Student: An aspartate sits beside a methionine and a phenylalanine on the helices of this target, an HPt domain-containing protein from Paenibacillus. How does the nanobody meet that surface?

The target sequence is: MVDISREQRMQAIIVKARRMFLQDALEREAVLRADMVLWNRQQLSNQQIGEHMYLYVHTLKGVAQTVGCDQVHQLSEAADSYSILHQNDWTEEVIQELRQYLDQLHIELQRELGHAEAL

The starting nanobody is: EVQLVESGGGLVQPGRSLTLSCAASGFTVSVNAVGWYRQAPGKQRELVALIVNRYGVSADSVKGRFTISRDNAKNSIYLQMNSLRPEDTALYYCAKVRIGSGYKRTFKVDYWGQGTQVTVSS

Computed backbone of the complex, before any changes:
Amino acid sequence: MVDISREQRMQAIIVKARRMFLQDALEREAVLRADMVLWNRQQLSNQQIGEHMYLYVHTLKGVAQTVGCDQVHQLSEAADSYSILHQNDWTEEVIQELRQYLDQLHIELQRELGHAEAL
Amino acid sequence: EVQLVESGGGLVQPGRSLTLSCAASGFTVSVNAVGWYRQAPGKQRELVALIVNRYGVSADSVKGRFTISRDNAKNSIYLQMNSLRPEDTALYYCAKVRIGSGYKRTFKVDYWGQGTQVTVSS
């Protein structure tokens, strides 16, 4: 007979690690959203906000796959690739496209966090 | 070739502390899920701590007493075990863990170390 309690205890450890990642990602997104307000007020340059967005999505890409958050990984990988393609010319259009990626990532981070808490 | 080499086990009195080390080669600890399992006599292996990136988690049974950490420069992970009890007596294994996606989160151990014995006795 499989020890379901042992398996459940081990799954709980993994869920906690994933939940910590998701909560941290949302906290870091909030900081990035504050930077976007400064950018809208012309207190950050296109290069500054573009680099902040790149660092954020690059960090998500690096961890999301390892903790098994496939949709977050796919979106952050796409945003990372887009950032690399345009990093030599941070135009307002590029920054607005990255903002759309961040909006999609926000939805997926919240959705994944809901799954982690339901366990 | 992937290798995981545990060290730091031994015989200790209840209430004392011990630090286990696991030196990894053939993969990078900082971008993988790595953890400590233990196997007490007559029992199955159980995960007691896991670290992914900077996110370390301990099992409820050892929460507050065991802490997992890593040293990226040495490509190593550690298990700090405080307030040791006789029931912590076990063979402790370092493991590279692959976490699956989905609602129930499956996982597999890709590689095991050979283990280090921890014995807590008066």

Tutor: That aspartate is target D24, which forms a salt bridge with nanobody R54 and a hydrogen bond with nanobody Y55, both in CDR2. Framework, CDR2 and CDR3 side chains cover a nonpolar strip that includes target M10, I13 and I14. Numbering is sequential along each chain and follows no antibody scheme. The structures and binding outcomes here are all predictions, with no measured affinities behind them.

Student: What does the mutation Y103I in CDR3 do?

Tutor: Predicted binding stays about the same. Tyrosine only grazes target H115 and L119, and so does isoleucine. Elsewhere, nanobody Y37 gains contact with target M10, and the nanobody's R105 backbone hydrogen-bonds to target Q11, without evident benefit. The starting design remains the parent sequence.

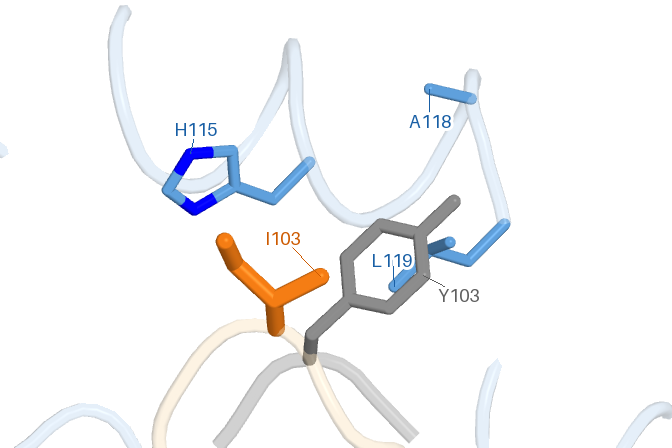
Y103I is shown near target H115, A118 and L119, with the old side chain gray, the new one orange and target residues blue. Dashes in these pictures mark polar contacts in a single prediction; the text goes by what most predictions agree on, which may be fewer bonds.

Student: And Y55M, in CDR2?

Tutor: That candidate is predicted to bind far more weakly. Tyrosine lies against target M20, F21 and V63 while hydrogen-bonding to target D24. Methionine yields no reliable model of the complex, so its contacts are unknown. A flexible chain may be a poor substitute for a broad ring here.

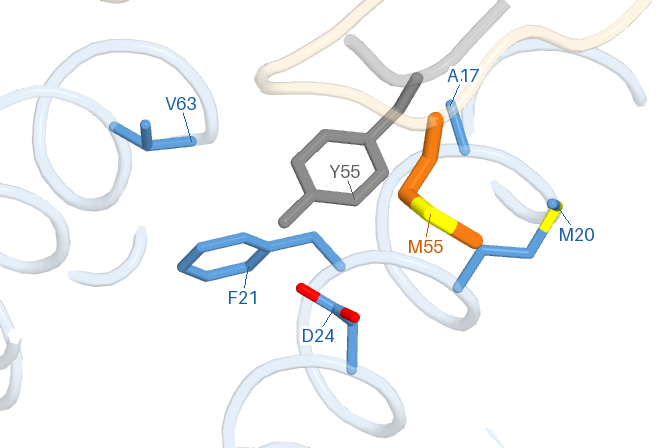
Y55M is shown with target M20, F21, D24 and V63.

Student: What about R105L in CDR3?

Tutor: It is expected to help, and it enters the parent sequence. Arginine forms a salt bridge with target E112 but also sits against the positively charged target R18. Leucine instead rests on target Q11 and V15, with a backbone hydrogen bond to that glutamine. Less repulsion and a better nonpolar fit plausibly outweigh the lost salt bridge.

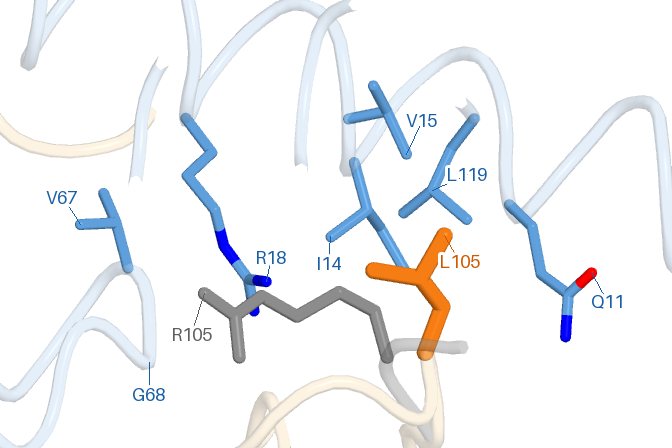
R105L is shown with target Q11, I14, V15 and R18.

Student: Suppose V57T in CDR2 comes together with Y103E.

Tutor: The pair is expected to hurt badly. In the parent sequence, V57 touches target I13, K16 and A17, and Y103 touches target H115. Both mutations add polarity where side chains pack, but the candidate cannot be placed on the target with confidence, and this comparison cannot separate their effects.

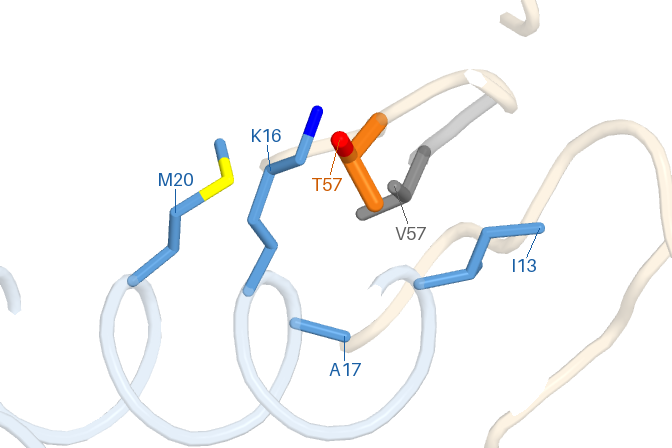
V57T is shown with target I13, K16, A17 and M20.

Student: How does N53S in CDR2 fare?

Tutor: It is predicted to bind more weakly, so asparagine stays. Serine is shorter, yet both side chains touch target V63, and the contacts do not explain the difference.

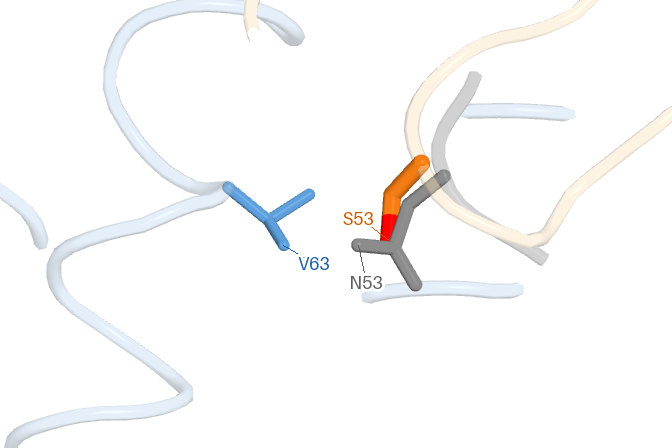
N53S is shown beside target V63.

Student: What happens with Y103V?

Tutor: This mutation is expected to hurt. Valine still reaches target H115, while nanobody L50 loses contact with target I13. Size alone is a doubtful explanation, since isoleucine at 103 makes little difference in the starting design.

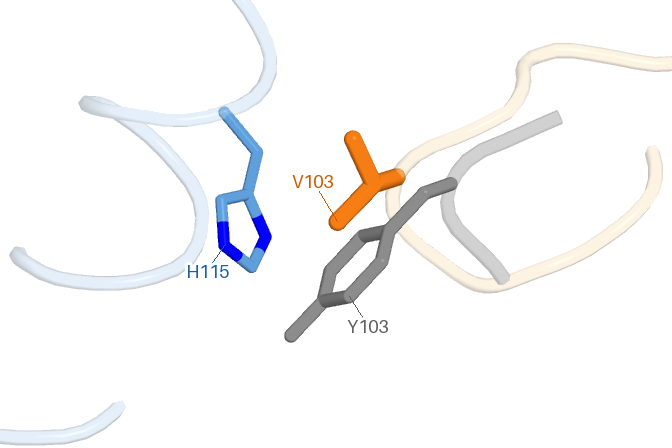
Y103V is shown beside target H115.

Student: What about adjacent prolines in CDR3, K104P and L105P?

Tutor: This candidate is predicted to bind more tightly and becomes the parent sequence. K104 has no lasting target contact, whereas P104 meets target Q11. P105 keeps leucine's contacts and adds target I14. Nanobody Y103 now lies against target V15 and R18 and hydrogen-bonds to the backbone of target E112, although nanobody R45 and A59 lose their holds on target R6 and I13. Proline restricts the backbone, so the pair may settle the loop into a fitting shape, but neither can be credited alone.

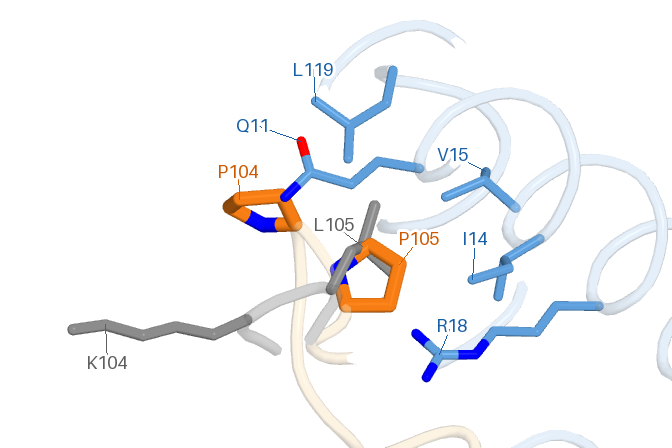
K104P and L105P are shown with target Q11, I14, V15 and R18.

Student: Does G102D, in the same loop, change anything?

Tutor: Predicted binding holds level, and glycine stays. An acid near target R18 might suggest a salt bridge, but aspartate, like glycine, bonds to it only through the backbone. The nanobody's R45 and A59 contacts return, while its Y103 leaves target V15.

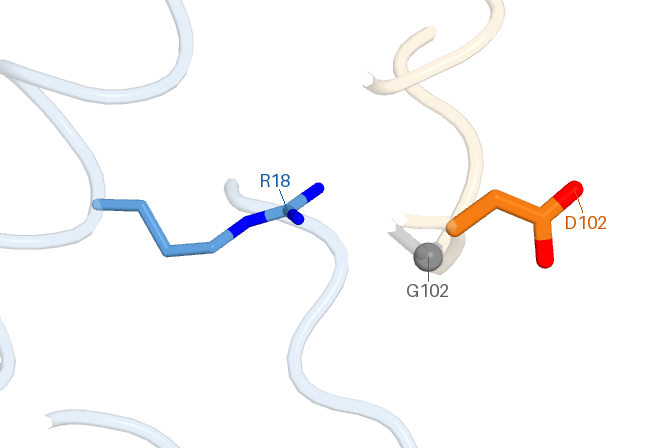
G102D is shown beside target R18.

Student: And V57F combined with P105L?

Tutor: Much weaker binding is predicted, and no dependable structure emerges. Phenylalanine may be too bulky for valine's place against target I13, K16 and A17, while removing proline may loosen the loop over target Q11, I14 and V15. Leucine at 105 is tolerated in an earlier parent sequence, which casts suspicion on V57F, but that version lacks P104.

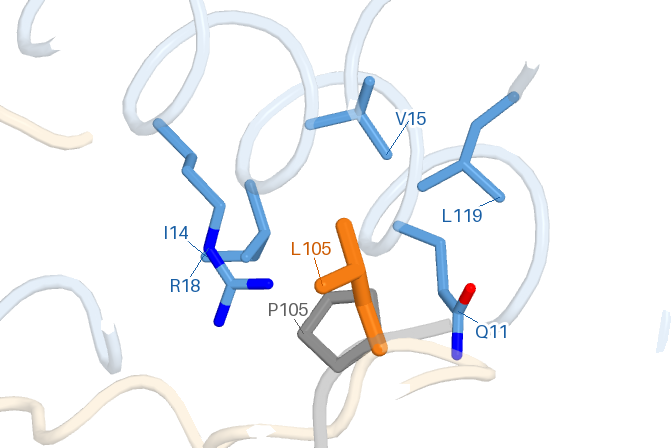
P105L is shown with target Q11, I14, V15 and R18.

Student: How does Y55W compare with the parent sequence?

Tutor: It is expected to bind about equally well and is not carried forward. Tryptophan covers the same target residues, M20, F21, D24 and V63, without the hydrogen bond to the aspartate, and nanobody R45 regains its backbone bond to target R6. Set beside methionine, this suggests that an aromatic ring matters more than the hydroxyl.

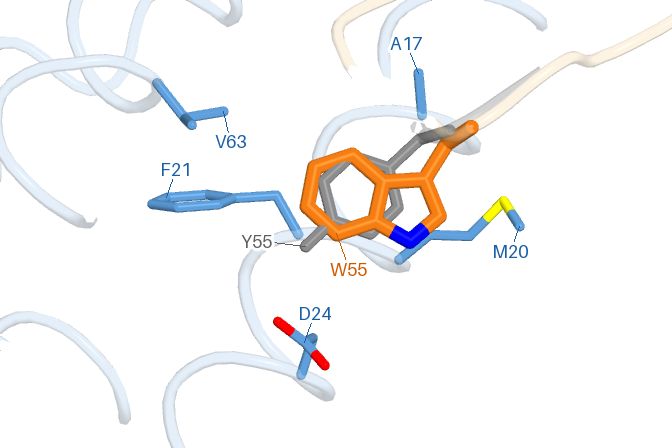
Y55W is shown with target M20, F21, D24 and V63.

Student: What does F107I in CDR3 do?

Tutor: Tighter binding is predicted, and the mutation joins the parent sequence. Phenylalanine touches target E7, M10, Q11 and I14, and isoleucine keeps just the nonpolar M10 and I14. Nanobody E46 gains a salt bridge with target R9, and nanobody R45 and A59 recover their contacts. In exchange, nanobody Y37 leaves target M10, and hydrogen bonds are lost from nanobody V31 to target T66 and from nanobody Y103 to the target E112 backbone. The smaller side chain may let the framework sit more comfortably.

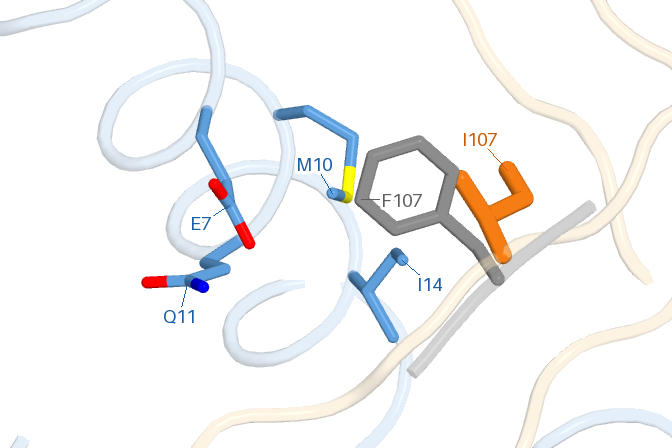
F107I is shown with target E7, M10, Q11 and I14.

Student: What about L50S with R54K, both in CDR2?

Tutor: Together they are expected to hurt greatly. Leucine covers target I13 and I14, whereas serine touches target M10 instead. Lysine keeps arginine's charge but loses the salt bridge to target D24 and finds no stable partner. Nanobody Q44 and R45 also let go of target R6, and new polar contacts, including a salt bridge from nanobody E46 to that arginine, apparently fail to compensate. Either mutation could be responsible.

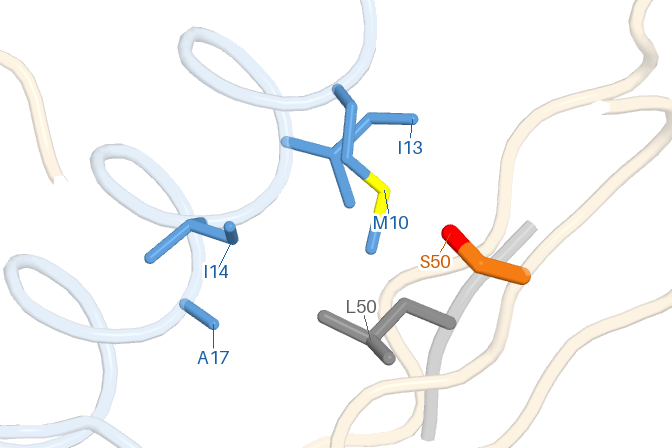
L50S is shown with target M10, I13, I14 and A17.

Student: And S101P in CDR3?

Tutor: The prediction hardly moves, so serine stays. Proline still touches target D70 but cannot make serine's hydrogen bond to it, which suggests that bond is dispensable.

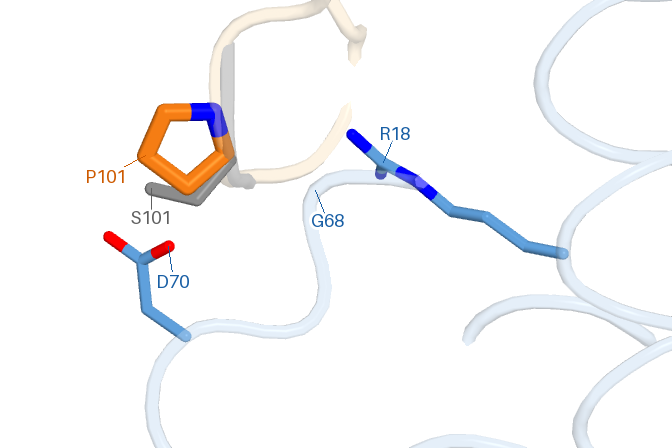
S101P is shown with target R18, G68 and D70.

Student: What does V57T do on its own?

Tutor: It is expected neither to help nor to hurt, and valine stays. Threonine has a similar shape, keeps contact with target K16 and A17, and trades packing against target I13 for a hydrogen bond to its backbone. Nanobody S58 adds a backbone bond to target K16. This points toward Y103E as the trouble in the earlier pair, though the parent sequence differs.

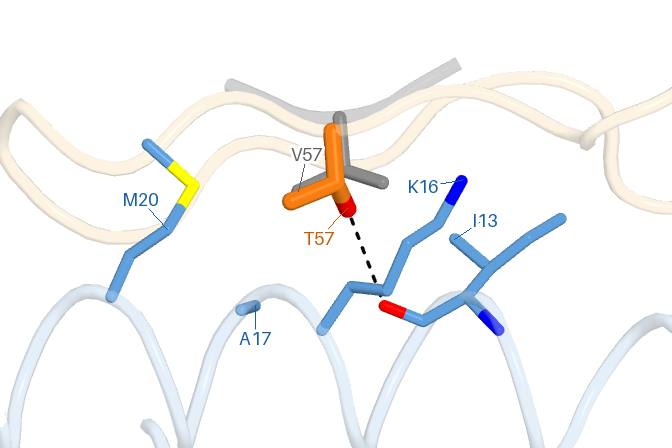
V57T is shown with target I13, K16, A17 and M20.

Student: How does S101R fare?

Tutor: No clear change in binding is predicted, so it is not kept. Arginine replaces serine's hydrogen bond to target D70 with a salt bridge. Backbone bonds appear from nanobody S58 and G102 to target K16 and G68, respectively, while nanobody P104 loses target Q11. The cost of ordering and desolvating a long charged side chain may cancel any gain.

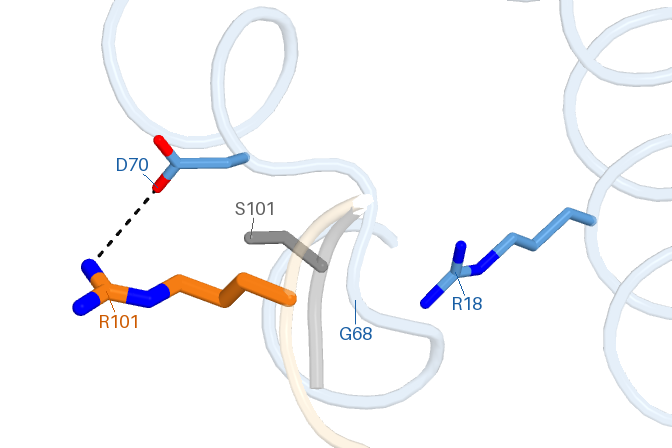
S101R is shown with target R18, G68 and D70.

Student: Suppose N53S is paired with G56A in CDR2.

Tutor: Predicted binding is comparable, and the parent sequence stands. Serine keeps asparagine's contact with target V63, and alanine, like glycine, only brushes target M20. N53S alone is expected to hurt in an earlier parent sequence, so either alanine or the intervening mutations may offset it. The contacts do not say which.

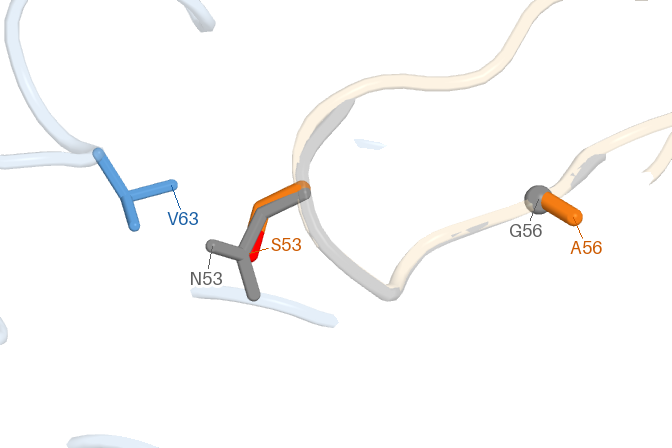
N53S and G56A are shown with target V63.

Student: And V31H in CDR1 with S58M in CDR2?

Tutor: That candidate is predicted to bind much like the parent sequence and does not replace it. Before and after, position 31 skims target T66 and position 58 skims target I13, so both seem peripheral. Nanobody K63 comes near the like-charged target K16 without an evident penalty.

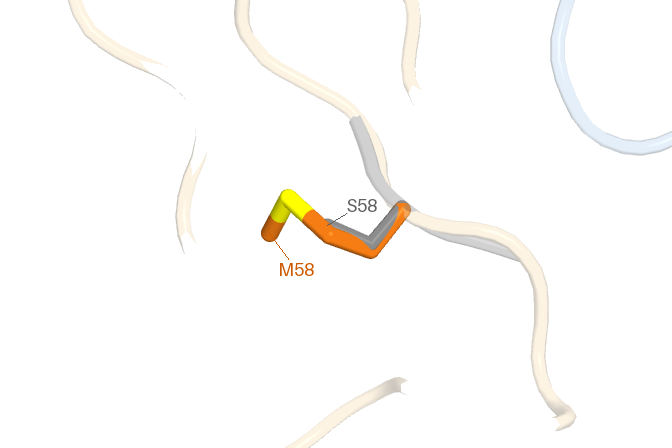
S58M is shown with no target residue close enough to draw.

Student: Which design comes out best overall?

Tutor: The one carrying K104P, R105P and F107I relative to the start. It is predicted to bind far more tightly than the starting nanobody, and its interface is modelled with confidence.

Its sequence is: EVQLVESGGGLVQPGRSLTLSCAASGFTVSVNAVGWYRQAPGKQRELVALIVNRYGVSADSVKGRFTISRDNAKNSIYLQMNSLRPEDTALYYCAKVRIGSGYPPTIKVDYWGQGTQVTVSS

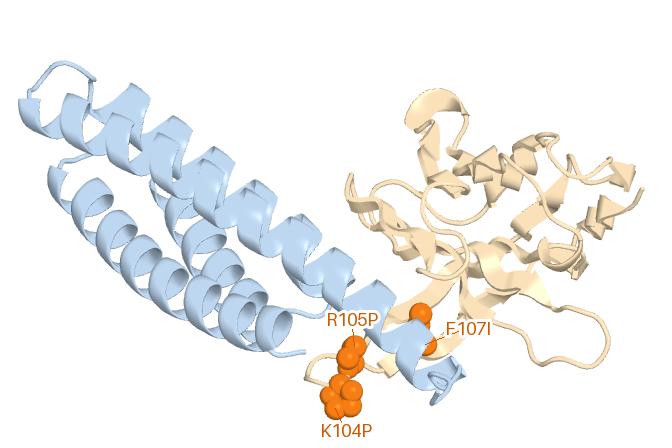
The whole final complex is shown with the target pale blue, the nanobody pale orange and side chains that differ from the start as orange spheres.

Student: So what does this target want from a binder?

Tutor: The predictions favor nonpolar side chains of moderate size along target M10, I13, I14, V15 and A17. The nanobody supplies L47, L50, V57, I99, P105 and I107, with P104 alongside, and threonine is tolerated at 57. They favor an aromatic ring at nanobody 55 against target M20, F21 and V63. The best design also keeps N53, sets Y103 among target V15, R18 and H115, and pairs its R54 and E46 with target D24 and R9. Nanobody position 101 accepts quite varied side chains.

The predictions argue against methionine at nanobody 55, valine at 103 and arginine at 105, close to target R18. Less certainly, because these mutations come in pairs, they disfavor a bulky ring at 57, an acid at 103, and serine at 50 together with lysine at 54.